# Reading a series of minibinder variants against an SRPBCC domain-containing protein

The target is an SRPBCC domain-containing protein, and the sequence used here may be just one domain of it. Its binding site combines an exposed strand, hydrophobic loops and an arginine-bearing helical stretch.

Target sequence: MRTIDTSIVIEAPPQAVWDVLADFAGYAEWNPFIVRAEGEAVAGSVLSLHIRPPGGAGMTHHPTVLVAEPARHLRWLGKVAIPGLLAARHDFILEPHGQGTLVRHREVFTGLLVPFLRRTLRRTEEGFAALNAALKERAERRG

The starting minibinder, 87 residues long: SPPPTADDVVDRFFVKYFNSGVDRANPELGALKMLALLQWLVDNGPDAGIDPDAIARLRALLDRHRAARGGRRIPTEDFLAWVYSDD

Predicted starting complex, target first:
Amino acid sequence: MRTIDTSIVIEAPPQAVWDVLADFAGYAEWNPFIVRAEGEAVAGSVLSLHIRPPGGAGMTHHPTVLVAEPARHLRWLGKVAIPGLLAARHDFILEPHGQGTLVRHREVFTGLLVPFLRRTLRRTEEGFAALNAALKERAERRG
Amino acid sequence: SPPPTADDVVDRFFVKYFNSGVDRANPELGALKMLALLQWLVDNGPDAGIDPDAIARLRALLDRHRAARGGRRIPTEDFLAWVYSDD
Repeated sequence: MRTIDTSIVIEAPPQAVWDVLADFAGYAEWNPFIVRAEGEAVAGSVLSLHIRPPGGAGMTHHPTVLVAEPARHLRWLGKVAIPGLLAARHDFILEPHGQGTLVRHREVFTGLLVPFLRRTLRRTEEGFAALNAALKERAERRG
Repeated sequence: SPPPTADDVVDRFFVKYFNSGVDRANPELGALKMLALLQWLVDNGPDAGIDPDAIARLRALLDRHRAARGGRRIPTEDFLAWVYSDD
């Protein structure tokens, strides 16, 4: 199991941060890691996410939303067809922080292929740093 | 040219796997592509310096899926050609 765990303080209320995160169609305007997205922030829905890790090729994934709690928590899960090989659980957890929001941005990779993903995991962690900074900028301008 | 590393092959496999749409359009073929990756990693992992315990766990999973498919070998002769193809 490998976890990428990042955080950022955003000077905007949790609902304002949520409104940016839940607007998948808007990702193409601001998100340097998930460069296009489609779908609904509704548990059970399937997203279309085009992810471009720094230094890597772009990939289109279709994860399922598991949690969509406005202003609180967005989670989606991607997995490959063979159970036990690879699953990636992606989380944005929003907590009030003074007048702003502490965003915990996390992904947990599980499965037998994880030891073979060192390069992918490094690029994903760099991509999260870029995403978090862009989310901050977008949410603070709108909120 | 030098043979690809396991890291290169795994990276390129997932780019091809997801962007081809094989997992969605033909789930059985997508599963076979995934099993071909496992077979390739088991066959080439020791020479790439991959942890023997990780290889042993992949082999066990591969063997279970092969048994469920009648014990037939997973063909890998065109695997790298597919992984590195432009389409």

On the target, the strand runs from Met59 to His61, the loops supply Val80, Ile82, Leu85 and Leu112, and the helical stretch carries Phe116, Arg118, Arg119 and Arg123. The binder faces them with three helices.

All structures and binding outcomes here are computed rather than measured. Substitutions are always in the binder, and each variant is built on and compared with the baseline, meaning the best design so far.

## 1. N19Q + H65Q

Binder Asn19, in helix 1, hydrogen-bonds to the backbone of target Gly58 and Thr60, while binder His65, in helix 3, rests against target Ile82. The N19Q + H65Q variant is a keeper: it is predicted to bind better and becomes the baseline.

Gln19 only grazes target Ala57, Gly58 and Met59, and Gln65 stays against Ile82. These contacts do not explain the gain, and neither substitution can take the credit alone.

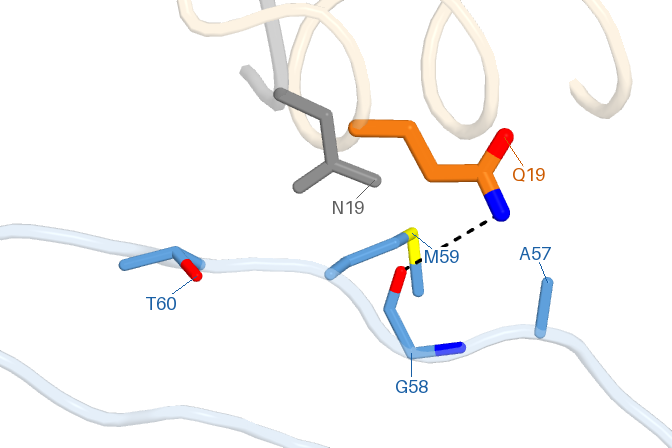
N19Q, with the old side chain in gray, the new one in orange, and target Ala57, Gly58, Met59 and Thr60 in blue. In every panel, a dashed line is a polar contact in that particular model; the text goes by what most predictions agree on, which may be fewer bonds.

## 2. D7W + R24L + Q65F

Binder Asp7, in helix 1, forms a salt bridge with target Arg118 and touches Phe116. The binder's loop residue Arg24 hydrogen-bonds to target His62, and its Gln65 meets target Ile82. Predicted binding goes down sharply with this trio, so the baseline stands.

Trp7 lies against target Phe116 and Arg118 and hydrogen-bonds to the Pro115 backbone. Leu24 and Phe65 keep their predecessors' neighbors. The added hydrophobic surface probably cannot repay the lost salt bridge and His62 hydrogen bond.

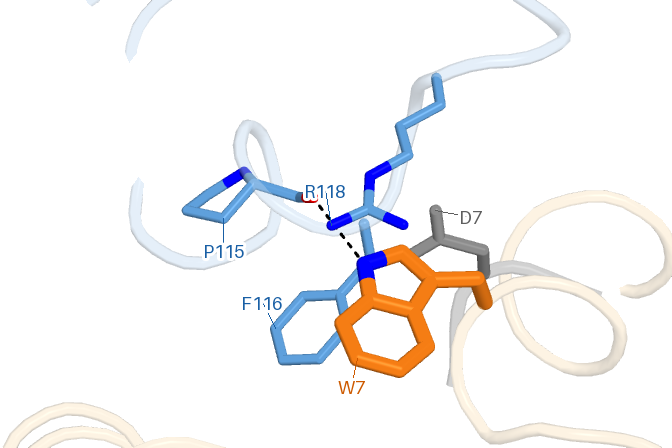
D7W beside target Pro115, Phe116 and Arg118.

## 3. A6E + V15I + M34F

In binder helix 1, Ala6 touches target Phe116 and Val15 brushes target Met59. Binder Met34, in helix 2, sits among target Val80, Ile82 and Leu85. In the predictions, the combination appears neutral, and it is not carried forward.

Glu6 pairs with target Arg118, Ile15 reaches target Ala57, and Phe34 adds target Leu113. Meanwhile, binder Asp7 and Val10 lose target Phe116, so gains and losses may cancel.

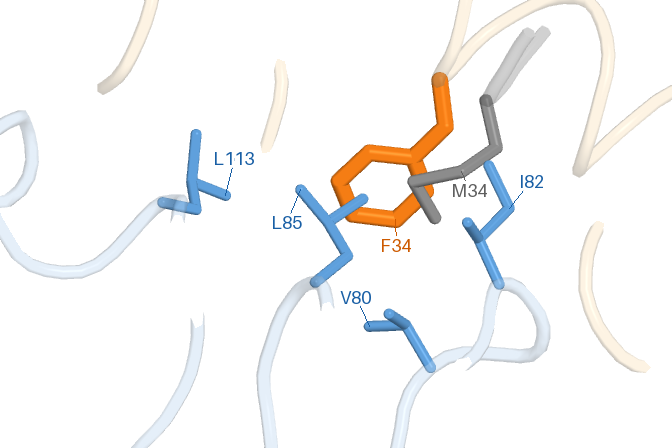
M34F among target Val80, Ile82, Leu85 and Leu113.

## 4. F18Y + R73E

Binder Phe18, in helix 1, lies against target Met59 and His61 and shares a backbone hydrogen bond with Thr60. Binder Arg73, in a loop, has no lasting target contact. The F18Y + R73E variant shows no predicted gain or loss, leaving the baseline unchanged.

Tyr18 covers the same two side chains, and Glu73 also finds no steady partner. The extra hydroxyl and the charge reversal seem to have little to act on.

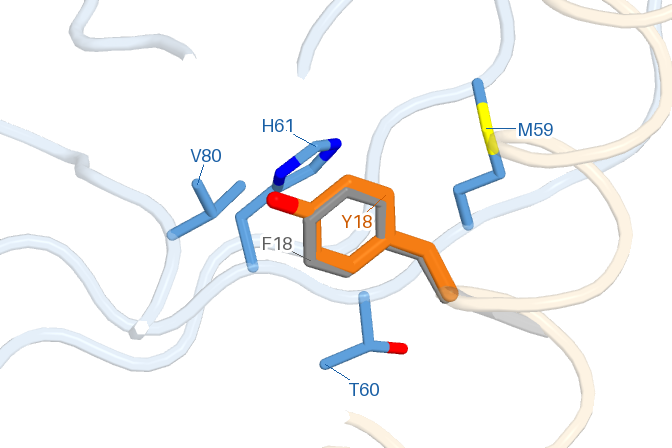
F18Y with target Met59, Thr60, His61 and Val80.

## 5. F18Y + I50H

The same swap of binder Phe18, over target Met59 and His61, now accompanies a change at binder Ile50, a loop residue touching target Phe116. Computed binding stays put, and so does the baseline.

Tyr18 again holds both neighbors, and His50 still meets target Phe116. Position 50 apparently tolerates a more polar side chain of moderate size.

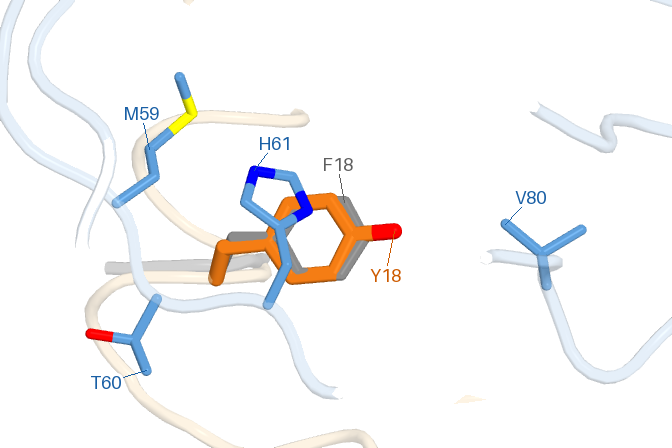
F18Y near target Met59, Thr60, His61 and Val80.

## 6. L58A + L61N

Both leucines belong to binder helix 3. Leu58 contacts target Leu112 and Phe116, and Leu61 contacts target Ile82, Leu85 and Leu112. As modelled, the pair appears to compromise binding severely and is discarded.

Ala58 hardly reaches target Leu112, which is also the only partner Asn61 keeps. Trimming leucine to a methyl group at 58 plausibly leaves a hydrophobic gap, although the share due to L61N cannot be separated.

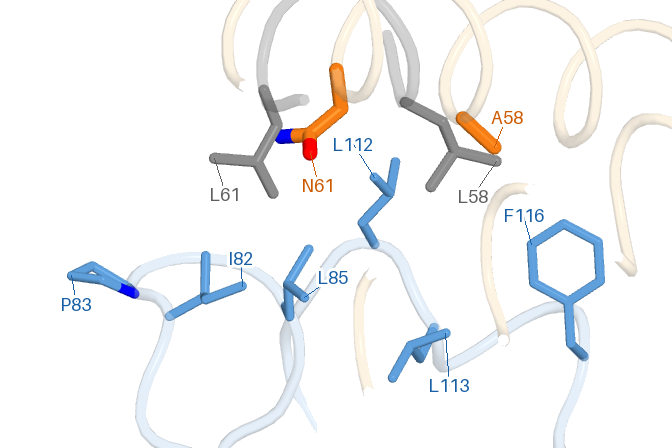
L61N and L58A facing target Ile82, Leu85, Leu112 and Phe116.

## 7. A6L + F18H

Binder Ala6 touches target Phe116, while binder Phe18 covers target Met59 and His61 and bonds to the Thr60 backbone. A6L + F18H is one to keep, with better predicted binding, and both substitutions enter the baseline.

Leu6 only skims target Phe116, and His18 retains the side-chain contacts without the backbone bond. Binder Asp7 trades target Phe116 for Arg119, gaining a backbone hydrogen bond, and binder Val15 reaches target Ala57. A small resettling of helix 1 may matter more than either new side chain's own contacts.

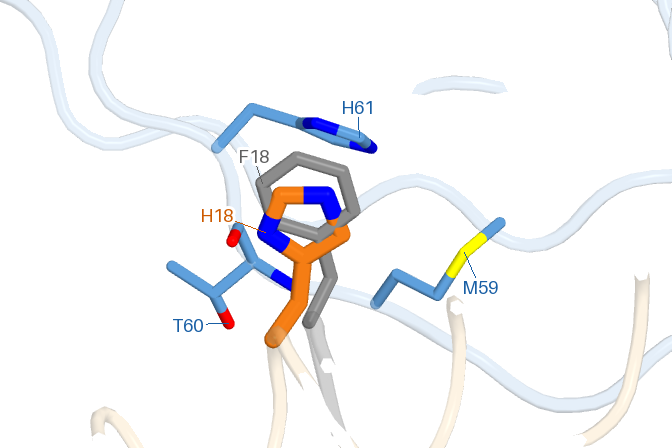
F18H against target Met59, Thr60 and His61.

## 8. I50F + L58S

Binder Ile50 and Leu58 both lean on target Phe116, and Leu58 also meets target Leu112. Expected binding goes down steeply here, and neither substitution is kept.

Phe50 spans target Phe116 and Arg118, but Ser58 makes only glancing contact with the leucine's former partners. This is another large loss involving a small residue at 58, which suggests that bulk matters there, though Phe50 could contribute.

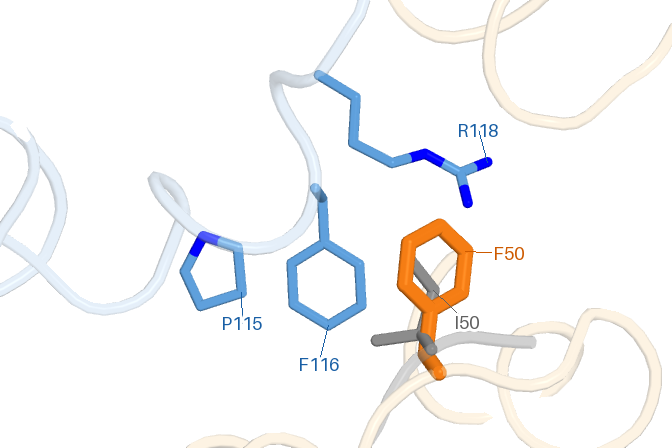
I50F next to target Pro115, Phe116 and Arg118.

## 9. H18F + Q19N + L61E

Binder His18 touches target Met59 and His61, and binder Gln19 now hydrogen-bonds to the target Gly58 backbone. Both revert to their starting residues, while binder Leu61, against target Ile82, Leu85 and Leu112, becomes glutamate. By the calculations, this set appears to boost binding, and it becomes the baseline.

Asn19 bonds to the backbone of both target Gly58 and Thr60, Phe18 rests on target His61, and Glu61 keeps only target Leu112. Binder Arg24 also regains its hydrogen bond to target His62. Better pairing along the strand may help, but variant 1 improved while removing Asn19, so the cause remains uncertain.

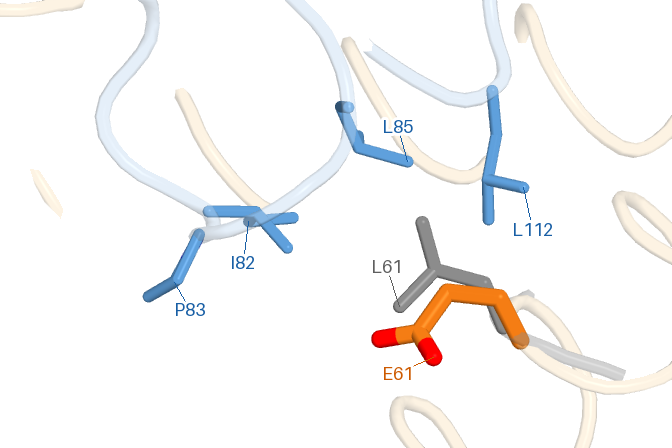
L61E with target Ile82, Pro83, Leu85 and Leu112.

## 10. F18Y + I55V

Binder Phe18 contacts target His61, and binder Ile55, in helix 3, contacts target Phe116. The F18Y + I55V variant brings neither gain nor loss in predicted binding and is set aside.

Tyr18 adds target Met59, and the shorter Val55 still reaches Phe116. Both changes are conservative, which probably accounts for the tie.

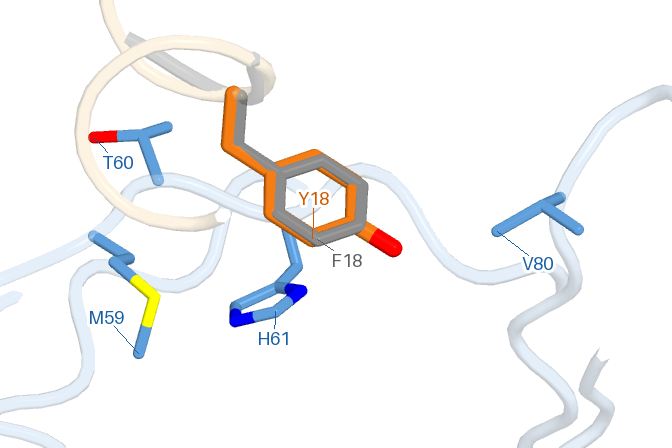
F18Y alongside target Met59, Thr60, His61 and Val80.

## 11. D7F + L58M

Binder Asp7 has a salt bridge to target Arg118 and a backbone hydrogen bond with Arg119. Binder Leu58 spans target Leu112 and Phe116. With D7F + L58M, modelled binding goes down, so the baseline holds.

Phe7 and Met58 each contact only target Phe116, and binder Asp11 loses its salt bridge to target Arg123. Weaker charge pairing is a likely cost, perhaps compounded by position 58 losing target Leu112.

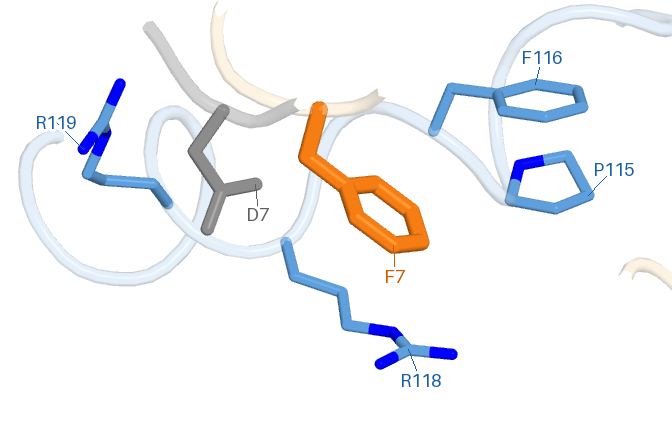
D7F near target Pro115, Phe116, Arg118 and Arg119.

## 12. D7L + E61F

Two binder acids turn hydrophobic: Asp7, which engages target Arg118 and Arg119, and Glu61, which touches target Leu112. In the predictions, this pair appears to weaken binding and is left behind.

Leu7 keeps the contacts with target Arg119 but cannot form a salt bridge, and binder Ala48 loses its backbone hydrogen bond to target Arg118. Phe61 adds target Ile82 and Leu85, seemingly too little to make up for releasing that arginine.

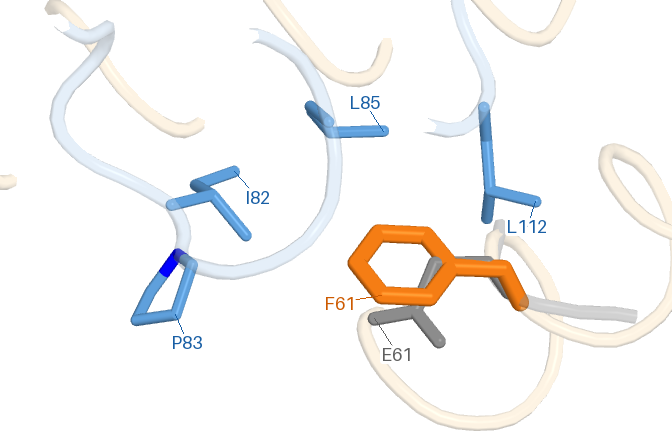
E61F facing target Ile82, Pro83, Leu85 and Leu112.

## 13. V15W + L35M

Binder Val15 sits against target Ala57 and Met59, and binder Leu35, in helix 2, against target Ile82. The V15W + L35M variant is a drop, since it is predicted to bind worse.

Trp15 finds no new partners despite its size, and Met35 only brushes target Ile82. The indole may be too bulky for this spot, or the looser contact at 35 may be responsible.

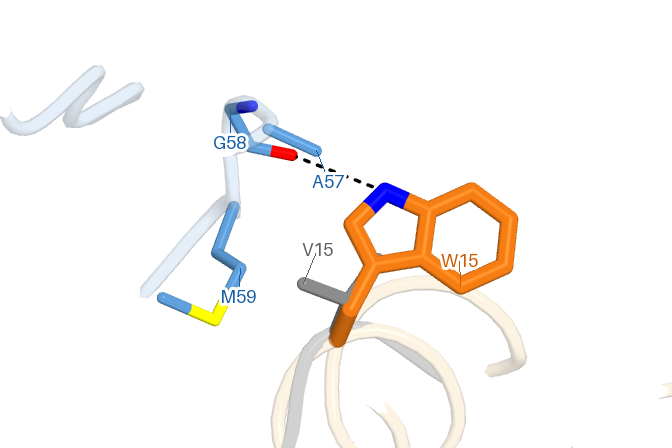
V15W beside target Ala57, Gly58 and Met59.

## 14. L38F + A48G + L58A

In binder helix 2, Leu38 touches target Leu85 and the Ala48 backbone bonds to target Arg118. Binder Leu58 rests on target Leu112 and Phe116. Predicted binding falls with these substitutions, and the baseline is retained.

Phe38 adds target Leu112 and Leu113, Gly48 preserves the backbone bond, and Ala58 keeps only target Phe116. Lost bulk at 58 is again a suspect, and glycine may also loosen the helix.

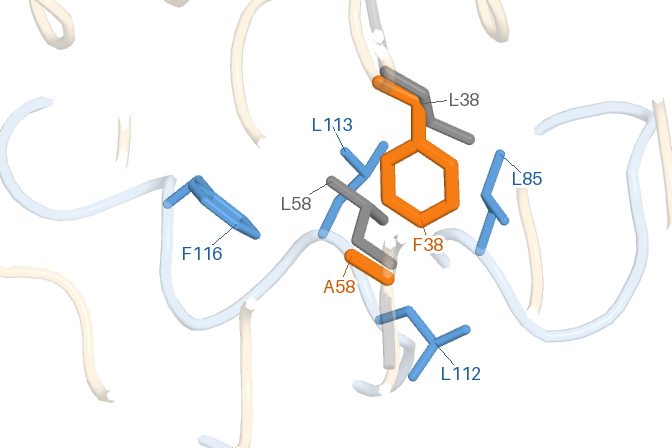
L38F and L58A with target Leu85, Leu112, Leu113 and Phe116.

## 15. L41P + R57A

Binder Leu41, within helix 2, contacts target Phe116, and binder Arg57, in helix 3, lies along target Leu112. As computed, L41P + R57A appears to compromise binding badly and is not adopted.

Pro41 still touches target Phe116, while Ala57 scarcely reaches Leu112. Those modest contact changes hardly explain so large a loss. Proline lacks the backbone NH that a helix needs for hydrogen bonding, so strain in helix 2 is a reasonable guess.

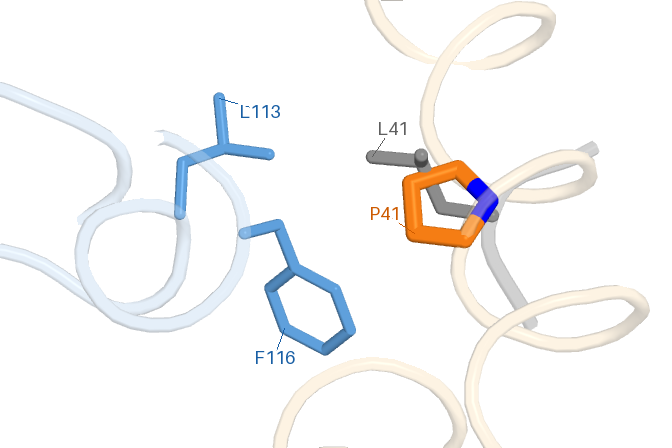
L41P next to target Leu113 and Phe116.

## 16. R24Y + E61M + Q65Y

Binder Arg24 hydrogen-bonds to target His62, while binder Glu61 and Gln65 touch target Leu112 and Ile82, respectively. This variant is dropped, with worse predicted binding.

Tyr24 stays against target His62 without the hydrogen bond, Met61 adds target Gly84 and Leu85, and Tyr65 remains on Ile82. As in variant 2, removing Arg24 and placing an aromatic ring at 65 go together, so either could be costly.

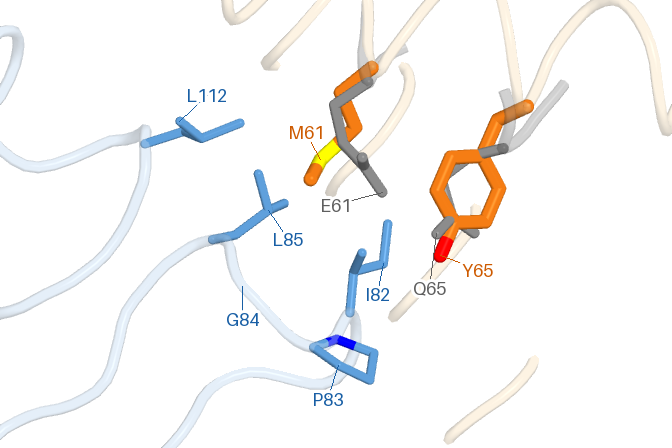
E61M and Q65Y near target Ile82, Gly84, Leu85 and Leu112.

## The best design and what this target wants

The overall best is variant 9, which differs from the start by A6L + L61E + H65Q. It is predicted to bind far better than the start, with a confidently modelled interface.

Final sequence: SPPPTLDDVVDRFFVKYFNSGVDRANPELGALKMLALLQWLVDNGPDAGIDPDAIARLRAELDRQRAARGGRRIPTEDFLAWVYSDD

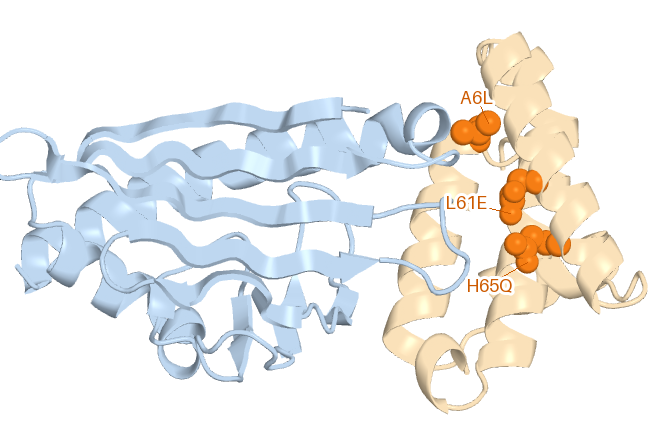
The whole final complex, with the target in pale blue, the binder in pale orange and side chains that differ from the start as orange spheres.

The predictions favor an acidic face on binder helix 1, where Asp7, Asp8 and Asp11 pair with target Arg118, Arg119 and Arg123. Near the target's strand, they favor a compact hydrophobic residue at binder position 15 and accept Phe, Tyr or His at 18. The best design also uses binder Asn19 to bond to the target backbone and Arg24 to bond to target His62.

The target's hydrophobic surface is best matched by binder Phe14, Met34, Leu35 and Leu38 over the loop around target Ile82, and by binder Leu41, Ile50, Ile55 and Leu58 around target Phe116. Binder positions 61 and 65 can be polar, as Glu and Gln, despite their hydrophobic neighbors.

The predictions disfavor variants that make binder Asp7 or Arg24 hydrophobic, shrink Leu58, or put proline in helix 2, although each of these came with other substitutions. They also give no reason to add bulky aromatics simply for more contact: variants that introduce them at binder positions 7, 15, 34, 38, 50, 61 or 65 at best tie with their baseline.